User: The target is a DNA ligase D 3'-phosphoesterase domain-containing protein from Bdellovibrionota: MALEKYRRKRDFSRTPEPASRIGRPIKGADPEEPFFVVQEHHASRLHYDFRLEAEGVLKSWAIPKEPLQDPYVKRLAIETEDHPLEYGSFSGRIPEGEYGAGTVSIWDRGTYRNLMAKKRHPKTLAESMRDGHIEIFLKGKRMKGAFALVRTGEERGKAQWILVKMWDAYVRSSTARAA

The starting minibinder is: NKLKKVKKMSPREAVKFLTEQLRKGNFKVFKEALKIAKKRLKKEGKKSRAFFILRKILGRNYKEKKKSQ

A model of the two together, with the target as the first chain:
């Protein structure tokens, strides 16, 4: 059942998070440019929830550190349960005692293109996720240009990925190590 | 052919190679090399060193705090 894990973890009589609205498209979405969102979550530890619209849900990862436009910086991304599309506009407080208690705000939002769909042997986002190799072009205010998500393993039942900025015109240097 | 060399690399060399593949965008090579490195280091009984190397690659090393500027 879609969103089963999302629903199991929450008591909707106690949280303002949306219960679920399967298949509701994000307003203004072009089928070729689906929605993405990054939500800043001030829980027990600050993290960033990175979400991609695909197959009627938000495919989701928790990223402990702020995403950067720097190809020399790799970010751990822990795959989490699918979220309803409606969650992409959620901001607010999740009460203490509930799963994910803390404050959620929108850190970035926009559309993305699936770069694997235009290759000689095209892949949908779902196929790319199964293969553990996603390449996307983000059109956000903060996150711009090509990014890759690469699955590296599994720990405690959760797939572990690395988020990496790919080389293009949107690269921004940081104080990270230079080769 | 470089993937075959991963079987014989020291942990330090493997981290460098894997990091370079990520930086260059050679993600298919990175994934295969990582699989080889994990298997080899565990088999060689270098569990604590293998764990340290994997944390460096997977970004779990809290010593790598960075400024935005």
């Amino acid at each position: 059942m879609a969103l089963e894990k999302y629903r199991r973890k929450r008591d909707f009589s106690r949280t303002p998070e949306p219960a679920s609205r399967i298949g509701r498209p994000i307003k203004g979405a072009d089928p070729e440019e689906p929605f993405f969102v990054v939500q800043e979550h001030h829980a027990s530890r600050l993290h960033y929830d990175f979400r991609l619209e695909a197959e009627g849900v938000l495919k989701s990862w928790a990223i402990p550190k702020e995403p950067l436009q720097d190809p020399y910086v790799k970010r751990l991304a822990i795959e989490t349960e699918d979220h309803p599309l409606e969650y992409g506009s959620f901001s607010g407080r999740i009460p203490e005692g509930e799963y994910g208690a803390g404050t959620v705000s929108i850190w970035d939002r926009g559309t993305y293109r699936n770069l694997m769909a235009k290759k000689r042997h095209p892949k949908t986002l779902a196929e790319s996720m199964r293969d553990g190799h996603i390449e996307i072009f983000l059109k956000g205010k903060r996150m711009k240009g090509a990014f890759a998500l690469v699955r590296t393993g599994e720990e405690r039942g959760k797939a572990q990925w690395i988020l990496v900025k790919m080389w293009d015109a949107y690269v921004r240097s940081s104080t990270a190590r230079a080769a | 052919n470089k993937l075959k060399k991963v079987k014989k690399m020291s942990p330090r060399e493997a981290v460098k190679f894997l990091t370079e593949q990520l930086r260059k965008g050679n993600f298919k090579v990175f994934k295969e090399a990582l699989k080889i490195a994990k298997k080899r280091l565990k088999k060689e009984g270098k569990k604590s060193r293998a764990f340290f190397i994997l944390r460096k690659i997977l970004g779990r090393n809290y010593k790598e705090k960075k400024k935005s500027q």

Where does it sit?

Model: All structures and binding outcomes here are computed, not measured. The binder's third helix lies across target strands bearing H133, A148, V150, T152 and V164. Its second helix reaches target loop residues Y72, K74 and W167, and its fourth meets target I162.

User: The first round changes the binder by L22->H/F27->M/R60->Q/K65->R. What happens?

Model: L22 rests on target K74, and F27 on target H133, A148, V150, V164 and M166. R60 has no steady contact, and binder K65 grazes target K65. The variant badly underperforms the starting design in silico, with no reliable placement. Losing two hydrophobic side chains may explain it, though no substitution is isolated.

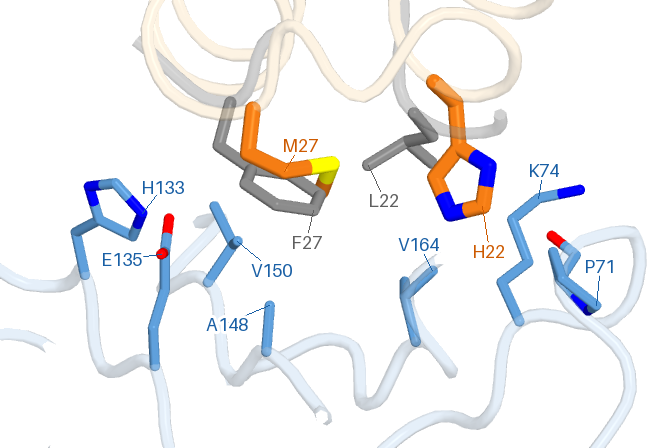
F27->M and L22->H overlaid on the earlier pose near target V150 and K74, with old side chains gray, new ones orange and target residues blue. Dashes in these pictures mark polar contacts in a single prediction; the text goes by what most predictions agree on, which may be fewer bonds.

User: What about R23->N/V29->L/K65->D?

Model: R23 lies against target Y72 and makes a backbone hydrogen bond to W167. V29 is free of the target, and binder K65 only brushes it. This set outperforms the start in silico and becomes the reference, the design that later rounds build on. In a shifted pose, N23 keeps both contacts and adds a hydrogen bond to target K74, a plausible contributor. L29 and D65 make no lasting contact.

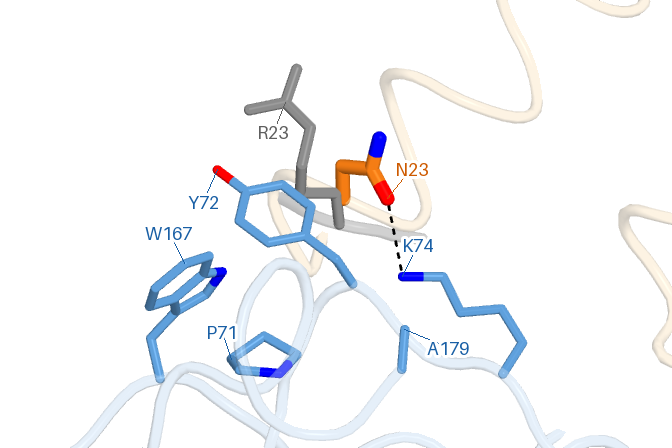
R23->N beside target Y72, K74 and W167.

User: How does F30->L/K31->E/G59->P fare?

Model: F30 covers target V150 and I162. K31 touches target G132 and V150 and hydrogen-bonds to the D131 backbone, while G59 skims target K74, L76 and I162. In silico the variant underperforms by a wide margin, and its pose is uncertain. The lost ring, reversed charge or stiffened loop could each be responsible.

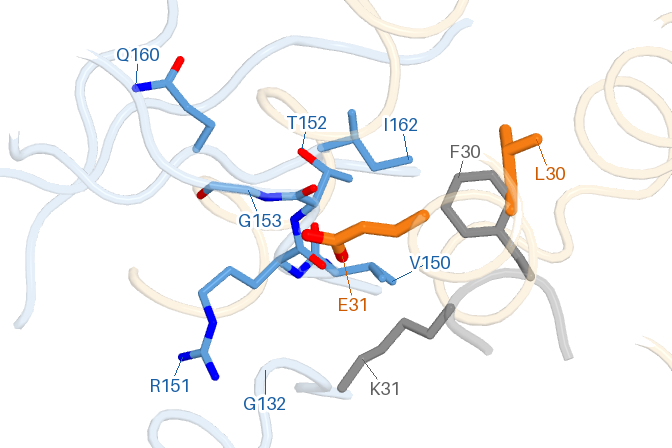
K31->E and F30->L overlaid on the earlier pose near target G132, V150 and I162.

User: And R60->N alone?

Model: R60 now contacts target L76, forms a salt bridge with E155 and hydrogen-bonds to Q160. Replacing it outperforms the reference in silico and is carried forward. N60 has no steady contact, but the pose moves: binder L58 trades target T152 for L76 and I162, F30 reaches T152, and L22 leaves I162. The shorter side chain may let the hydrophobic face settle better.

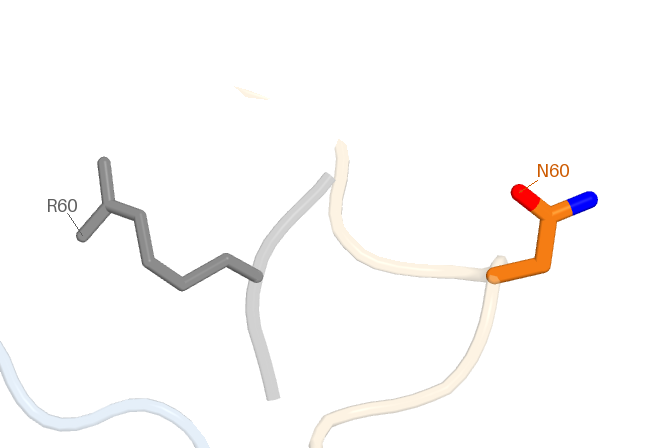
R60->N, with the old binder overlaid on the new pose and no target residue close enough to draw.

User: Next is N23->V/N61->H/Y62->F.

Model: N23 holds target Y72, K74 and W167, N61 leans on target K65, and Y62 on target L76. The result underperforms heavily in silico. V23 cannot hydrogen-bond to K74, H61 grazes target E155 and R156, and F62 moves to target P64 and I78. Binder L58 also loses L76 and I162, so the damage may be shared.

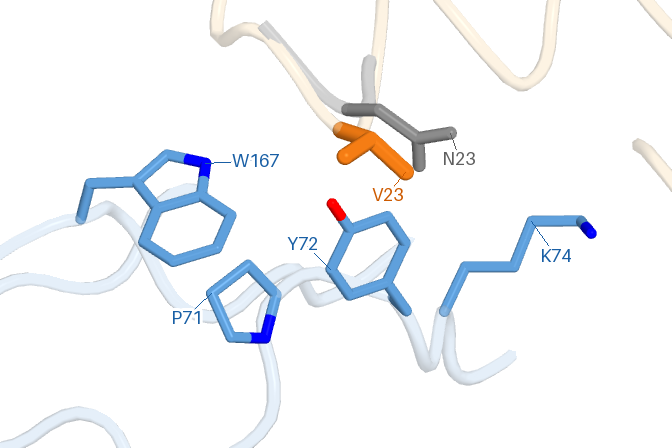
N23->V near target Y72, K74 and W167.

User: What comes of K31->L/F51->I/S68->N?

Model: K31 sits on target V150 and hydrogen-bonds to the backbone of D131 and G132. F51 brushes target E155, and S68 has no regular partner. This combination outperforms in silico, giving a new reference. The pose shifts, L31 nestles against target H133 and V150, and L58 gains target R75. I51 and N68 add no contacts. Leucine may suit this largely nonpolar patch better than lysine, though it is not tested alone.

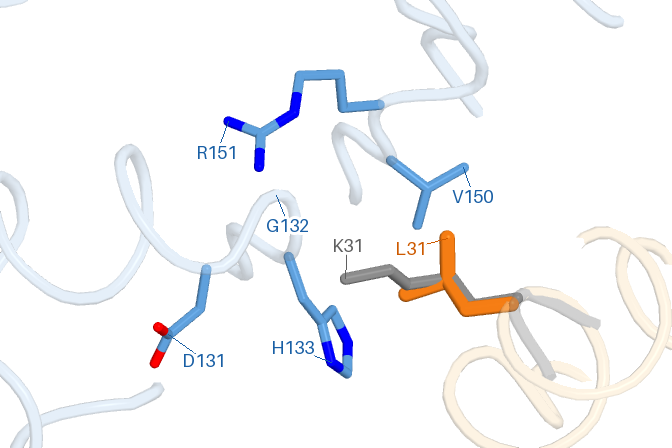
K31->L beside target G132, H133 and V150.

User: What does N23->W do?

Model: N23 still engages target Y72, K74 and W167. Tryptophan sharply underperforms it in silico. Y72 and W167 stay in contact, but the K74 hydrogen bond disappears, and binder L58 loses target K74 and R75 while I57 picks up K74. As with valine, the missing side-chain acceptor for the lysine is a likely cause.

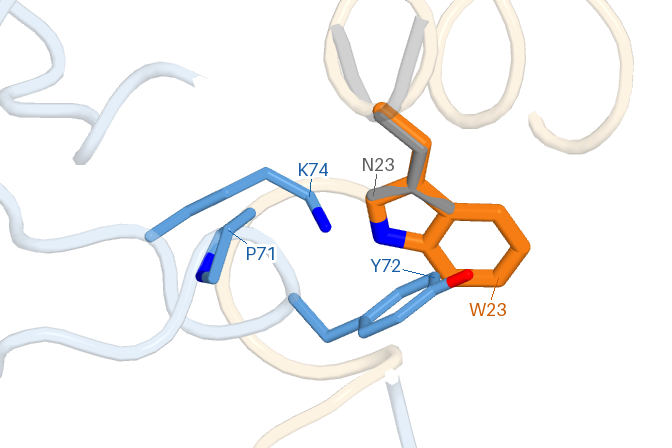
N23->W near target P71, Y72 and K74.

User: Suppose the substitutions are L22->S/L54->Y/L58->V/N61->D.

Model: L22 touches target K74 and I162, L54 target T152, and L58 target K74, R75, L76 and I162. N61 lies on target K74 and hydrogen-bonds to its backbone. The design underperforms severely in silico, and no dependable pose emerges. Shortening two leucines probably hollows out the interface, although the other changes may matter too.

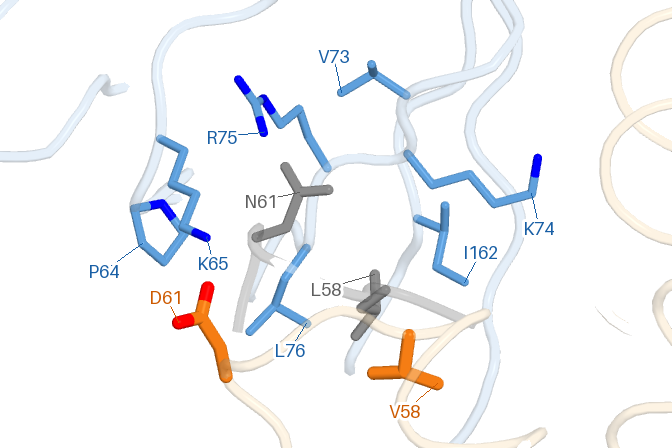
L58->V and N61->D near target K65, K74, L76 and I162.

User: And L22->S/L31->G/I51->M?

Model: L22 meets target K74 and I162, L31 covers target H133 and V150, and I51 grazes target E155. This also underperforms greatly in silico, without a trustworthy pose. Serine and glycine remove nonpolar surface, and glycine may also weaken the helix.

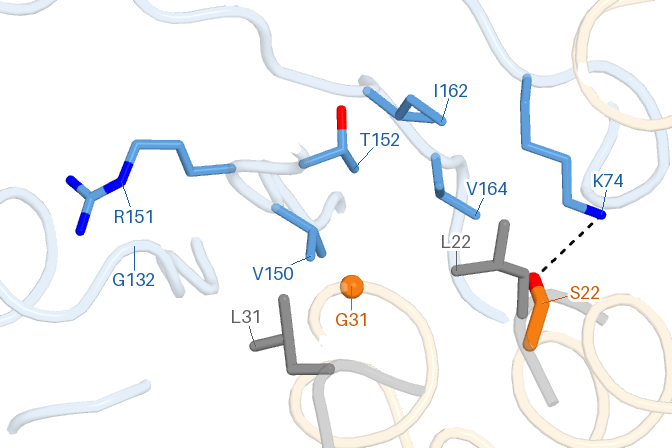
L22->S and L31->G near target K74, V150 and I162.

User: How about F27->Y/K28->R/L58->F?

Model: F27 occupies the target patch around A148 and V164, K28 skims target H133, and L58 spans target K74 to L76 plus I162. In silico, the trio underperforms by a long way. Y27 keeps the same neighbours, and F58 loses K74 and R75. R28 hydrogen-bonds to H133 but approaches the like charge of target K123. Repulsion, poorer fit at 58 or an unpaired hydroxyl could all contribute.

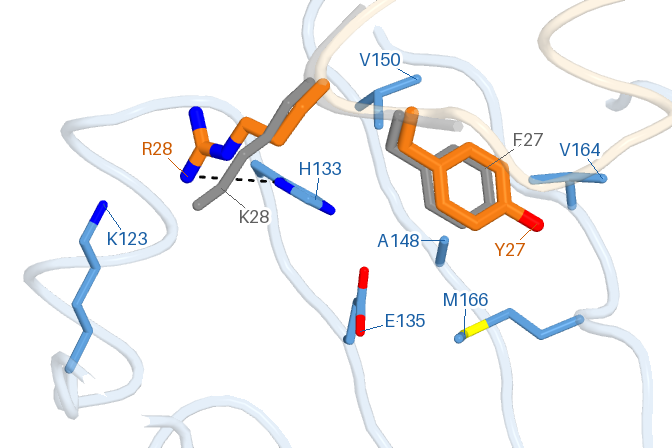
F27->Y and K28->R near target K123, H133 and V164.

User: What follows from F27->W/L31->I/K63->R?

Model: F27 and L31 share target H133 and V150, while K63 has no stable contact. The variant underperforms in silico, plainly but less steeply. W27 retains its patch and adds a hydrogen bond to target E135, I31 loses H133, and R63 grazes target K65. The new bond apparently cannot offset the larger ring or isoleucine's different shape.

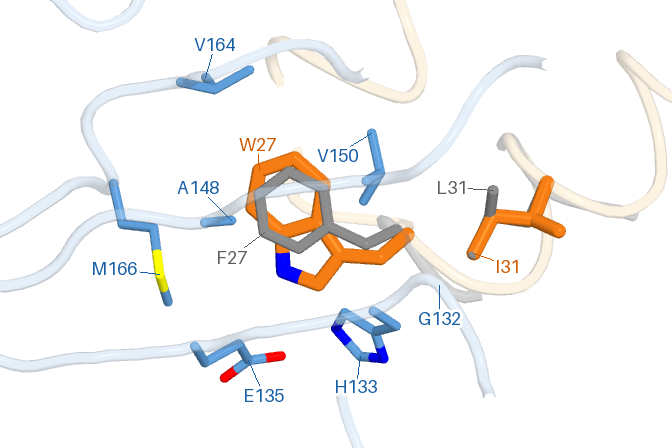
F27->W and L31->I near target H133, E135 and V150.

User: Now K2->E/A50->I/N61->D/K66->L?

Model: Of these, only N61 steadily touches the target, at K74 and its backbone. The set outperforms the reference in silico and replaces it. With the pose shifted, D61 forms a salt bridge with target K65, and L66 lies on target I78 and Q160. Binder I57 gains target K74, Y62 hydrogen-bonds to Q160, and D65 meets target P64. E2 and I50 remain unengaged, so closer involvement of the fifth helix seems the likeliest explanation.

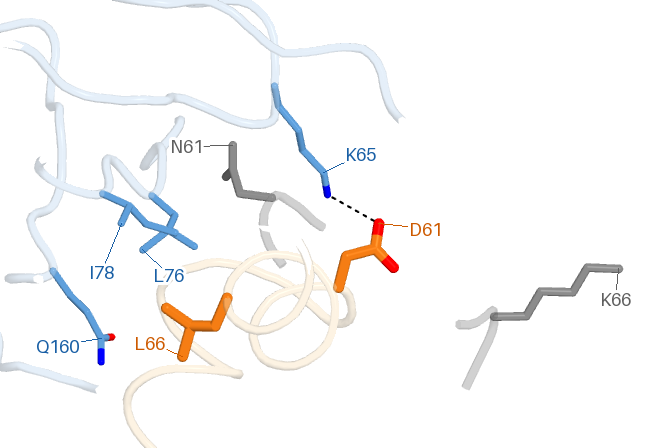
N61->D and K66->L, with the old binder overlaid on the new pose, near target K65, I78 and Q160.

User: What about N23->D/I53->L/L54->M?

Model: N23 hydrogen-bonds to target K74 beside Y72 and W167, I53 has no steady partner, and L54 touches target T152. The variant roughly matches the reference in silico and is not adopted. D23 makes a salt bridge with K74, M54 keeps T152, L53 stays free, and binder I57 loses K74. Aspartate seemingly does asparagine's job.

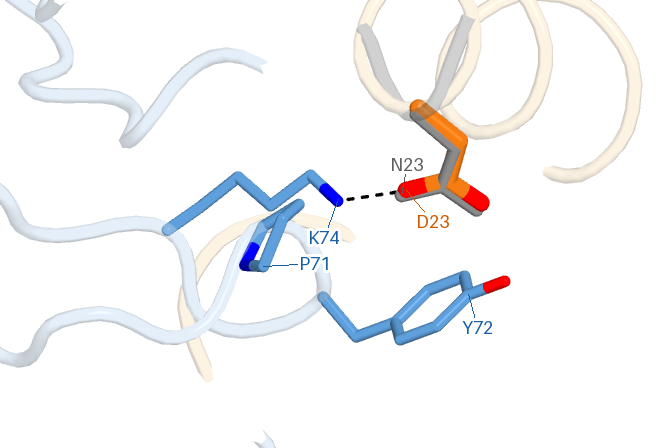
N23->D beside target Y72 and K74.

User: How does T19->D/L22->Q/F30->K/Q69->E turn out?

Model: T19 is clear of the target, L22 rests on target K74, and F30 on target V150 and T152. Q69 touches target I78 and makes a backbone hydrogen bond to K158. The variant drastically underperforms in silico and cannot be placed with confidence. Polar residues at two hydrophobic contact points are the main suspects.

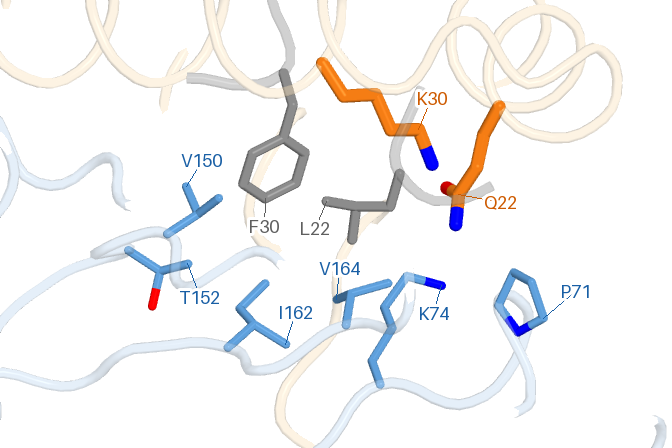
F30->K and L22->Q near target K74, V150 and T152.

User: And L22->P/L31->F/L54->M?

Model: L22 contacts target K74, L31 target H133 and V150, and L54 target T152. In silico this underperforms markedly. P22 loses contact, F31 lies on target V150, T152, I162 and V164, and M54 merely grazes I162. Binder N23 loses its hydrogen bonds and F30 leaves T152. Proline may distort the second helix, or the added ring may displace the third.

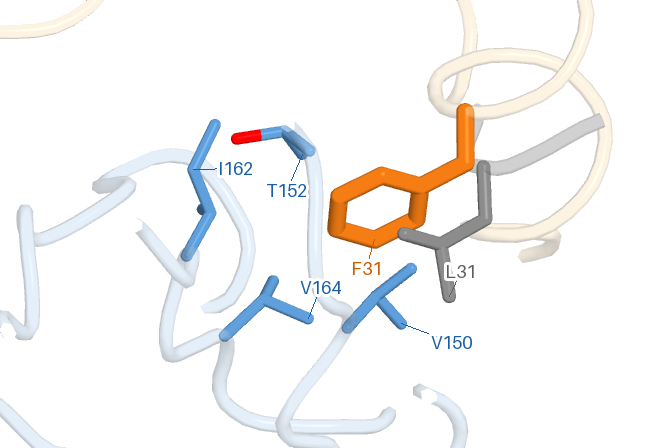
L31->F, with the old binder overlaid on the new pose, near target V150, T152, I162 and V164.

User: What does K38->R do?

Model: K38 hydrogen-bonds to the backbone of target T152. Arginine performs about equally in silico, so lysine stays. R38 makes the same bond, suggesting that either long donor serves.

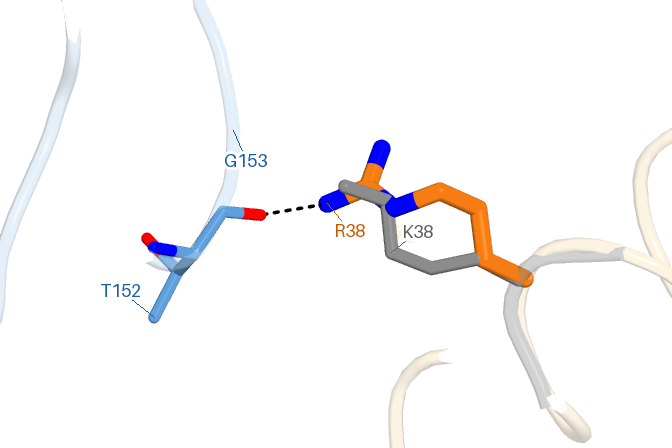
K38->R beside target T152 and G153.

User: And F30->N?

Model: F30 covers target V150 and T152. The substitution underperforms in silico, and the gap is large. N30 has no lasting contact, probably because it is too short and polar to replace the ring. This fits the poor showing of the variants with leucine or lysine here.

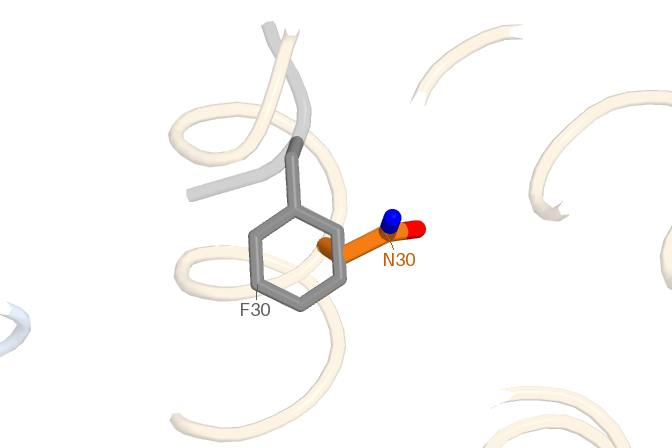
F30->N, with the old binder overlaid on the new pose and no target residue close enough to draw.

User: Which design is best overall?

Model: The one from the twelfth round, which far outperforms the start in silico and has a confidently predicted interface: NELKKVKKMSPREAVKFLTEQLNKGNFKLFLEALKIAKKRLKKEGKKSRIIFILRKILGNDYKEDLKNQ

It carries K2->E/R23->N/V29->L/K31->L/A50->I/F51->I/R60->N/N61->D/K65->D/K66->L/S68->N.

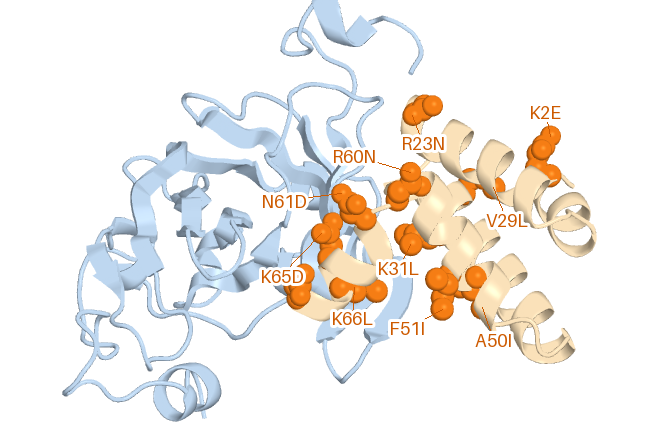
The final complex, with the target pale blue, the binder pale orange and side chains that differ from the start as orange spheres.

User: What does this target want from a binder?

Model: The predictions favor a hydrophobic face on the target's strands: binder F27, F30 and L31 around target V150, L34 and L54 on T152, and L58 against L76 and I162. Near target K74, they favor leucine at binder position 22 and a small acceptor, asparagine or aspartate, at 23. Lysine or arginine at 38 serves the target's T152 backbone.

Along the fifth helix, the modelled interface pairs binder D61 and D65 with target K65 and R45, Y62 with Q160, and L66 with I78.

The predictions disfavor asparagine at 30, tryptophan at 23 and arginine at 60, despite its salt bridge. Variants replacing L22, F27 or L58, or putting glycine or proline in the contacting helices, also fare poorly, though those substitutions always come with others.